The target was a putative transposase from Marinomonas, possibly a single domain of it, with the sequence: MSRYIRSKRFGGTFFFTVTLKDRGSCVLVEHIDLLRECVRKVKSKRPFEIVAWVVLPDHMHVIWRLPEGDNDFSRRWQLIKILFTKILKEKTRYKSSVWQERFWEHEIRSDDDLKNHIHYCYLNPVKHGYVSSTRDWPYSSFHRDVKLGLFDIGWNGLLHTE

The starting design was a minibinder of 87 residues: DEEDDWFIPPSEEDGFVAHEVMVFLAKIVGLRKRGKAFKNLEELDREYRKLKRKIEKMKNEELRERLLRKLEKGYREGRRLLEEAQQ

In silico complex, binder last:
């Protein structure tokens, strides 16, 4: 019995892109503290590890590592979206649909795949033209990873002259 | 879990000012990409002046100078985009 339970580890690491309905809005960064609180609240009840998280004005890229035995990322996103939408509409009189109905997901299958997707997350604000360097985008777990020694603050994925 | 330092949150005043400047700059990028964010030059100018005054009151001299440079660049681009759109 316990042997089969250990062999049925369902965790996994997933990359997500979650997008607002109104492309071109700045709602996610304008309400970044609300978004953080919603994620924190859901995480407290349905744990996951945030491997990488980059929030753009109208979409976000996230990498989660899910616990063994509970990998329902769809339920977690549903709860986050419901809570964010409820509070946003209470605070701002926002009236239209907030989120696109579907989100993109990709299961990370190797260390190289993980590294490539983390790099994609952290370079995304530069790719979109919001900043010229990864260090300049505040809504990114890049800064956490620098503090942990996983990235140099000057890392930008490209040759970069100051 | 308070280990969630994935972004530089507002510390007291300076952090809130930095956040507001970043939102303004993100709106300029949105204007360039999608033609949205500011209705007209009057709105852009008003937001710019508001943020400039807030930045000028900041105590951290290095951050103040950095944010002013970013704000000025973004403002010039925003004015250019809105002026072109009105022709």
């Amino acid at each position: 019995m316990s042997r089969y339970i250990r062999s049925k580890r369902f965790g996994g690491t997933f990359f997500f892109t979650v997008t607002l309905k109104d492309r071109g809005s700045c709602v996610l960064v304008e309400h970044i503290d609300l978004l953080r609180e919603c994620v924190r609240k859901v995480k407290s009840k349905r744990p996951f590890e945030i491997v990488a998280w980059v929030v753009l004005p109208d979409h976000m890229h996230v990498i989660w590592r899910l616990p063994e035995g509970d990998n329902d990322f769809s339920r977690r996103w549903q709860l986050i979206k419901i809570l964010f939408t409820k509070i946003l509409k209470e605070k701002t009189r926002y009236k239209s649909s907030v989120w696109q109905e579907r989100f993109w997901e990709h299961e990370i299958r190797s260390d190289d795949d993980l590294k490539n997707h983390i790099h994609y997350c952290y370079l995304n604000p530069v790719k979109h033209g919001y900043v010229s360097s990864t260090r300049d985008w505040p809504y990114s777990s890049f800064h956490r990873d620098v503090k942990l020694g996983l990235f140099d603050i000057g890392w930008n994925g490209l040759l970069h002259t100051e | 879990d308070e280990e969630d330092d994935w972004f530089i949150p507002p510390s007291e005043e300076d952090g809130f000012v930095a956040h507001e400047v970043m939102v303004f700059l993100a709106k300029i990028v949105g204007l360039r990409k999608r033609g949205k964010a500011f209705k007209n030059l009057e709105e852009l100018d008003r937001e710019y002046r508001k943020l400039k005054r807030k930045i000028e009151k900041m105590k951290n001299e290095e951050l103040r100078e950095r944010l002013l440079r970013k704000l000025e660049k973004g403002y010039r681009e925003g004015r250019r985009l809105l002026e072109e759109a009105q022709q």

The site combined helices and loops of the target. The binder's N-terminal loop lay against target Ile32, Arg36, Trp53 and the stretch from Pro138 to His143. Its first helix ran past target Tyr139, Glu30 and Tyr130 towards Arg23, and its third helix formed salt bridges with target Asp136. All structures and binding outcomes here were computed, with no experimental measurement behind them. Each mutant was made from the running best, initially the starting design, and compared with it.

## Mutant 1: Glu3Asp

Glu3, in the binder's N-terminal loop, only grazed target Arg144. The binder with Glu3Asp was predicted to be comparable to the running best and was not kept. Asp3 hydrogen-bonded through its backbone to target Arg36, an exchange of apparently little value.

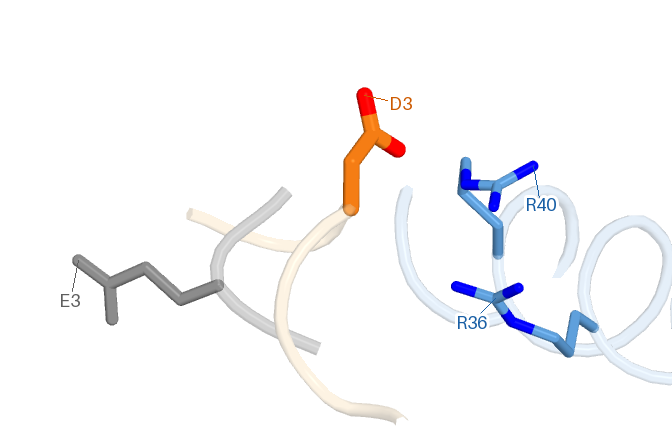
Glu3Asp near target Arg36 and Arg40, with the old binder laid onto the new pose; the old side chain is gray, the new one orange and target residues blue. Only one of the repeated predictions is pictured each time, with dashes for its possible hydrogen bonds; the description keeps to bonds found in a majority of the models.

## Mutant 2: Asp5Trp and Arg66Gln

Both original residues formed salt bridges, Asp5 in the loop with target Lys147 and Arg66 in the third helix with target Asp136. The computed verdict was an improved binder, which became the running best. Trp5 packed against target Arg144, while Gln66 made no lasting contact. An indole ring suits the flat face of an arginine and may have outweighed the lost bridges, but neither mutation was tested alone.

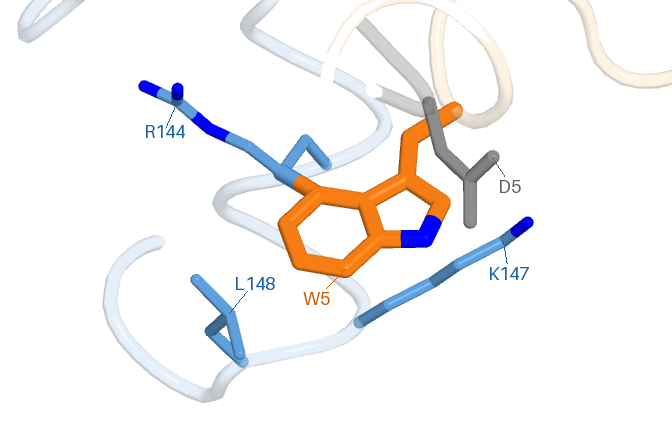
Asp5Trp with target Arg144, Lys147 and Leu148.

## Mutant 3: Gly30Gln

Gly30, in the binder's first helix, had no persistent contact with the target. The modelled interaction benefited from Gly30Gln, which was carried forward in the new running best. Gln30 hydrogen-bonded to the backbone of target Arg23 and Ser25 and to Tyr130, and rested against Cys26 and Pro57. Its amide, both donor and acceptor, probably satisfied polar groups that glycine could not reach.

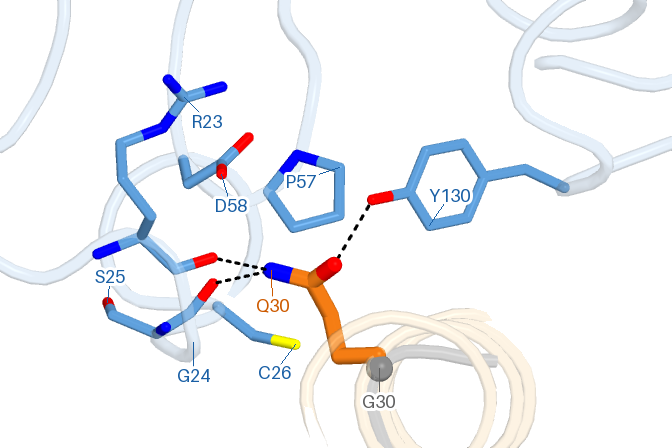
Gly30Gln with target Arg23, Ser25, Cys26, Pro57 and Tyr130.

## Mutant 4: Ile8Val

Binder Ile8 lay against target His143. In silico, the affinity of Ile8Val was on par with the running best, which was retained. The shorter valine lost that contact, suggesting that it had contributed little.

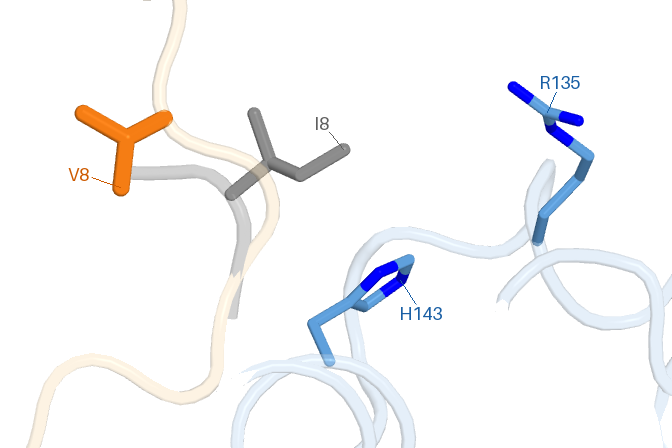
Ile8Val with target Arg135 and His143.

## Mutant 5: Asp4Trp and Ile8Trp

In the running best, loop residue Asp4 had no settled partner, while Ile8 touched target His143. The predicted affinity of the double mutant was about the same, and it was set aside. Trp4 reached target Ile50 and Trp53, and Trp8 met Pro138, which binder Trp6 gained and Phe7 lost. The loop seemingly rearranged its packing without net benefit.

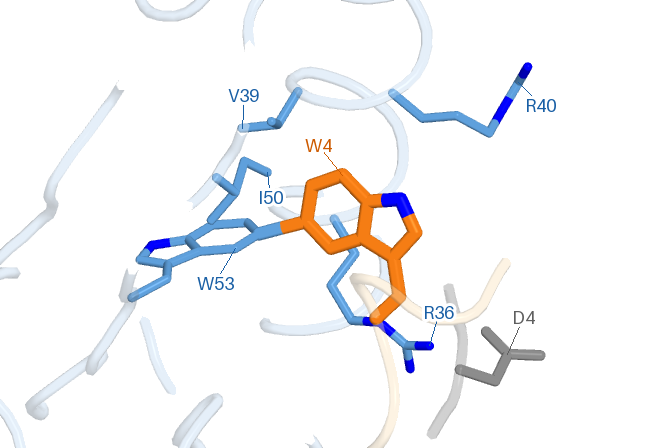
Asp4Trp with target Arg36, Ile50 and Trp53.

## Mutant 6: Glu3Asn and His19Lys

Binder Glu3 now brushed target Arg36, whereas His19, in the first helix, both packed against and hydrogen-bonded to target Tyr139. With these mutations, binding was expected to weaken sharply, and the running best stood. Asn3 made no stable contact, Lys19 had only a backbone hydrogen bond to Tyr139, and binder Phe7 and Met22 lost Pro138 and Tyr139, respectively. Removal of the histidine ring was the likelier cause, although the pairing left this uncertain.

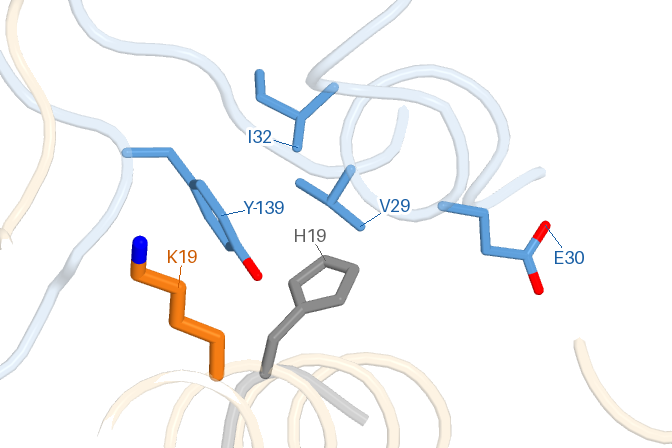
His19Lys with target Val29, Glu30, Ile32 and Tyr139.

## Mutant 7: Ala26Gly

Ala26, in the binder's first helix, sat against target Tyr130. The binder with Ala26Gly was predicted to be a far weaker hit and was discarded. Gly26 only skimmed target Cys26, Pro57 and Tyr130. Deleting the methyl group probably left a gap, and glycine may also have loosened the helix.

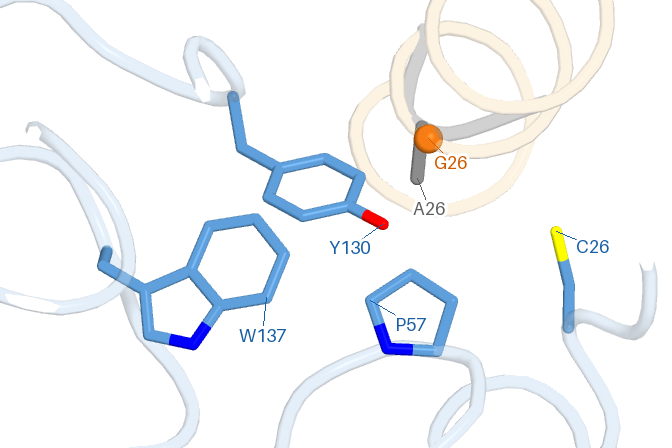
Ala26Gly with target Cys26, Pro57, Tyr130 and Trp137.

## Mutant 8: Trp5Glu and Ala26Ile

Binder Trp5 rested on target Arg144, and Ala26 on target Tyr130. The model's verdict was an impaired binder, so neither mutation was kept. Glu5 formed a salt bridge with target Arg36, and Ile26 touched Val29, Pro57, Tyr130 and Trp137. However, binder Gln30 lost target Arg23 and Pro57, and Lys33 lost a hydrogen bond to His128. Isoleucine may have crowded the helix, though the loss of tryptophan could also have mattered.

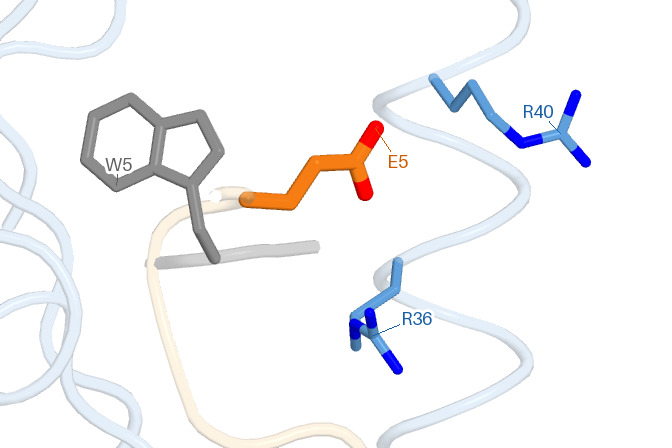
Trp5Glu near target Arg36 and Arg40, with the old binder laid onto the new pose.

## Mutant 9: Trp6Ser and Ala26Arg

Binder Trp6 packed against target Arg36 and Trp53, and Ala26 against Tyr130. The predicted interaction suffered severely, and the mutant was rejected. It could not be placed reliably on the target, so its contacts were unknown. Either removing a large aromatic group or forcing a long, charged chain into alanine's space could have been responsible.

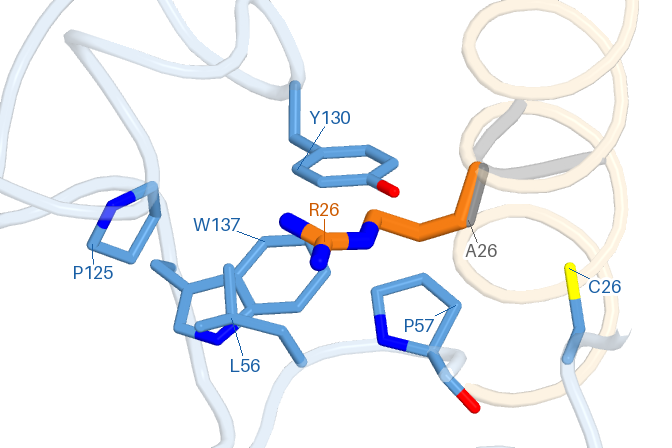
Ala26Arg laid onto the earlier design's pose, among target Cys26, Pro57, Tyr130 and Trp137.

## Mutant 10: Met22Ala and Val29Ala

Along the binder's first helix, Met22 covered target Trp137, Pro138 and Tyr139, and Val29 met Gly129 and Tyr130. Computed affinity declined steeply, leaving the running best in place. Ala22 no longer reached Trp137, nor Ala29 Gly129, and binder Ala26 lost Tyr130. Binder Arg32 gained a hydrogen bond to the Gly129 backbone, while Lys33 lost one to that of His128. Thinner hydrophobic packing was a plausible cause, though each mutation's share was unresolved.

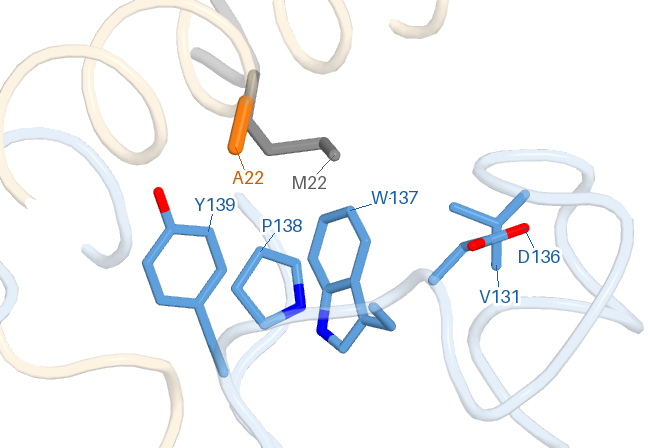
Met22Ala with target Trp137, Pro138 and Tyr139.

## Mutant 11: Asp4Leu and His19Leu

Binder Asp4 lacked a regular contact, while His19 engaged target Tyr139. This variant's affinity appeared much lower in the prediction, and it was dropped. Leu4 found no partner, Leu19 packed against target Pro138 instead of Tyr139, and binder Val23 lost target Val29 and Glu30. As with lysine, the evidence pointed towards position 19, where leucine offered neither a ring nor a polar group.

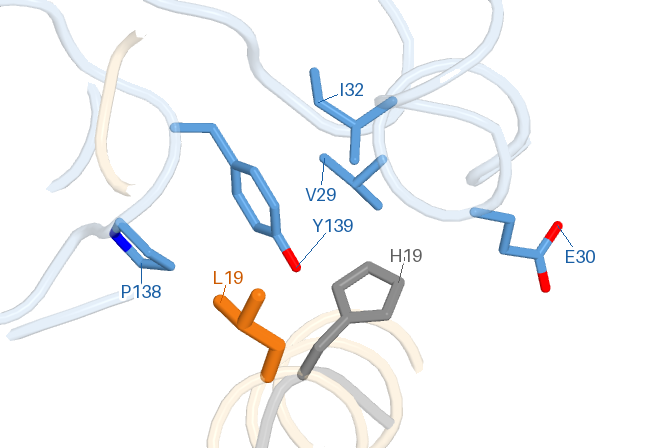
His19Leu with target Val29, Glu30, Pro138 and Tyr139.

## Mutant 12: Phe7Tyr

Phe7, in the binder's loop, nestled among target Ile32, Arg36, Pro138 and Tyr139. With Phe7Tyr, binding was expected to persist essentially unchanged, and phenylalanine was retained. Tyr7 kept only a marginal contact with Pro138. The contacts did not explain why this cost so little.

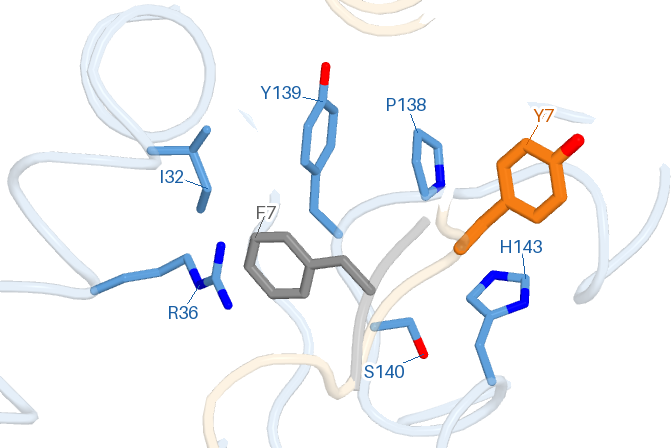
Phe7Tyr with target Ile32, Arg36, Pro138 and Tyr139.

## Mutant 13: Val29Asp and Arg34Tyr

Binder Val29 touched target Gly129 and Tyr130. Arg34, further along the helix, packed against target Arg23 and Gly24, hydrogen-bonded to the Arg23 backbone despite their like charges, and formed a salt bridge with Asp58. The double mutant was computed to be a much weaker hit and was not adopted. Asp29 retained only Tyr130, Tyr34 kept the packing without the polar bonds, and binder Ala26 lost Tyr130. Both a carboxylate against an aromatic ring and the missing salt bridge may have been costly.

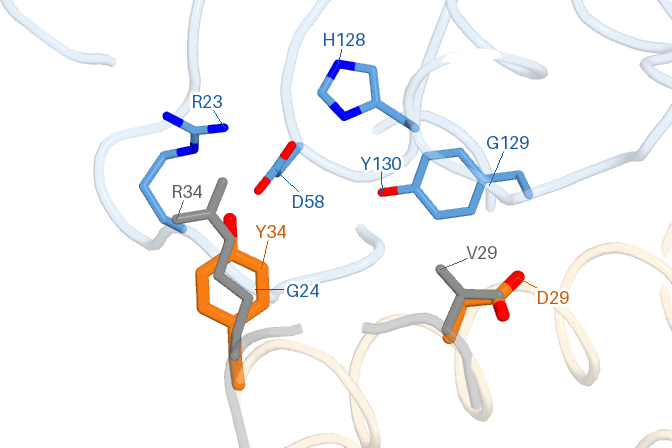
Arg34Tyr and Val29Asp with target Arg23, Gly24, Asp58, Gly129 and Tyr130.

## Mutant 14: Val23Ile and Lys27Glu

In the first helix, binder Val23 lay against target Val29 and Glu30, while Lys27 touched Cys26 and paired with Glu30. The predicted verdict was a badly impaired binder, and the running best was unchanged. Ile23 preserved valine's contacts, but Glu27 placed a negative charge beside target Glu30, and binder Gln30 lost Pro57. Repulsion in place of attraction was the likeliest explanation, although it was not isolated.

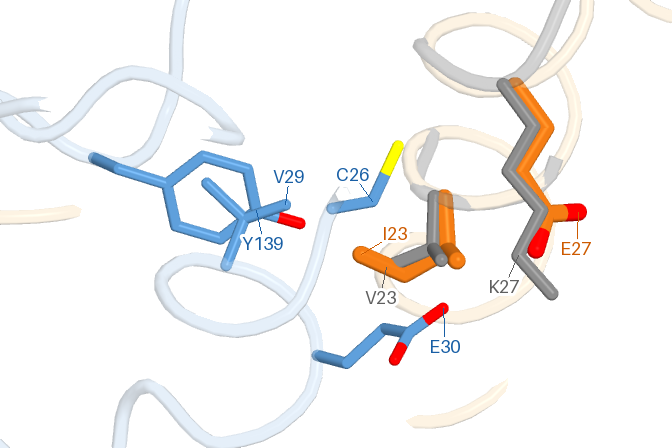
Val23Ile and Lys27Glu with target Cys26, Val29, Glu30 and Tyr139.

## Mutant 15: His19Trp

Binder His19 supplied both packing and a hydrogen bond to target Tyr139. The modelled interaction suffered greatly from His19Trp, which was discarded. Trp19 made only glancing contact with target Asp33, Pro138 and Tyr139, while binder Met22 lost Trp137 and Tyr139, and Val23 lost target Val29. This single mutation suggested that a ring was not enough: histidine's compact size and bonding geometry probably both mattered.

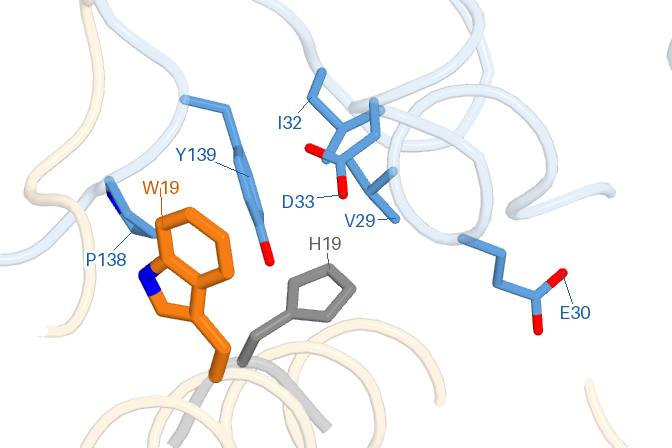
His19Trp with target Asp33, Pro138 and Tyr139.

## Mutant 16: Asp4Tyr and Ala26Ile

Binder Asp4 had no consistent partner, and Ala26 packed against target Tyr130. In silico, affinity fell below that of the running best, which was kept. Tyr4 formed a backbone-to-backbone hydrogen bond with target Arg144. Ile26 again touched target Val29, Pro57, Tyr130 and Trp137, and binder Gln30 again lost Arg23 and Pro57; Arg34 also lost its hydrogen bond to Arg23. The recurrence suggested that extra bulk at position 26 displaced neighbouring interactions.

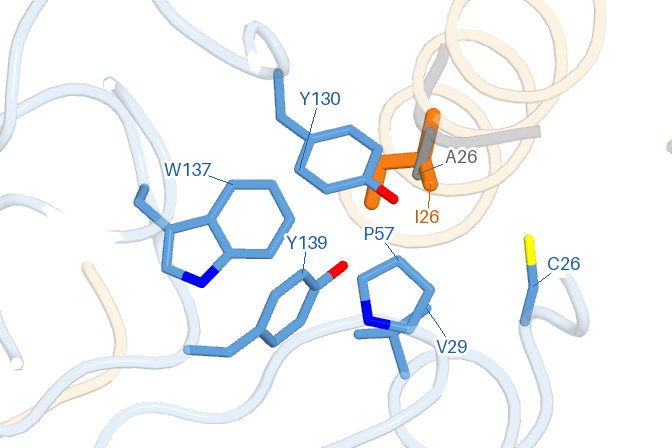
Ala26Ile with target Val29, Pro57, Tyr130 and Trp137.

## Mutant 17: Asp4Tyr

Here the binder's unengaged Asp4 was changed alone. Predicted affinity was about the same as that of the running best, and the mutation was not retained. Tyr4 likewise made no lasting contact. Its neutrality implicated Ala26Ile in the decline of the preceding mutant.

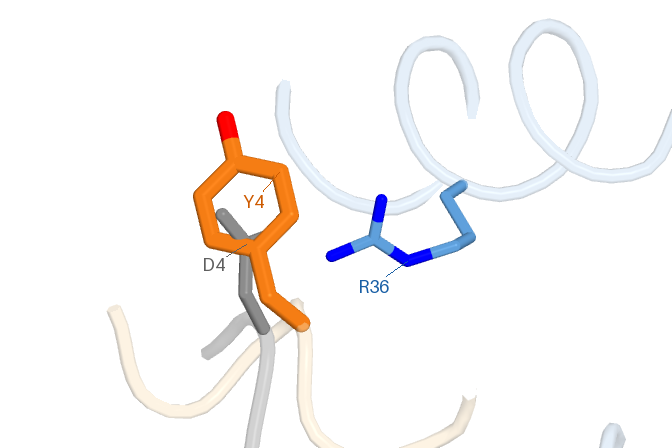
Asp4Tyr near target Arg36.

## The resulting design

The best design overall was mutant 3, carrying Asp5Trp, Arg66Gln and Gly30Gln. It was predicted to bind far better than the starting design, with a confidently modelled interface, and had the sequence: DEEDWWFIPPSEEDGFVAHEVMVFLAKIVQLRKRGKAFKNLEELDREYRKLKRKIEKMKNEELREQLLRKLEKGYREGRRLLEEAQQ

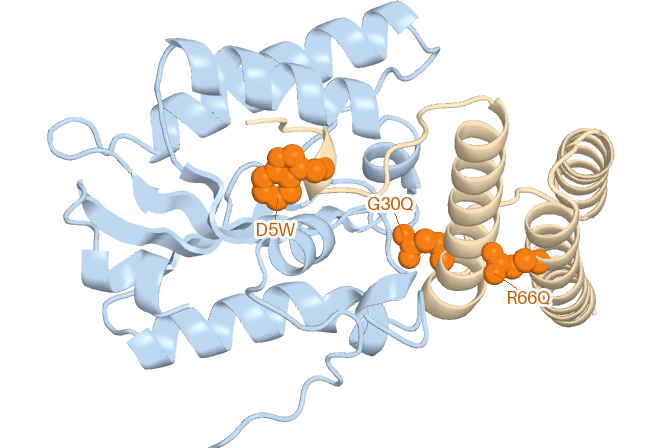
The final complex, with the target in pale blue, the binder in pale orange and side chains that differ from the start as orange spheres.

## What the target favored

The predictions favored a closely fitted first helix. Single mutations supported histidine at binder position 19 against target Tyr139, alanine at 26 against Tyr130, and glutamine at 30 bonding to Tyr130 and the backbone of Arg23 and Ser25. Paired mutations, less decisively, supported hydrophobic Met22 and Val29 over the target's Trp137 to Tyr139 and Gly129 to Tyr130 patches, and positive charges at 27 and 34 facing target Glu30 and Asp58.

The N-terminal loop was more tolerant, with some substitutions at positions 3, 4, 7 and 8 making little predicted difference. Trp5 on target Arg144 and Trp6 on Arg36 and Trp53 appeared worth keeping, though neither was varied alone.

The predictions disfavored replacing His19, shrinking or enlarging Ala26, trimming the helix's hydrophobic side chains, and introducing acids at 27 or 29. Additional contacts did not in themselves improve modelled binding, particularly when they came at a neighbour's expense.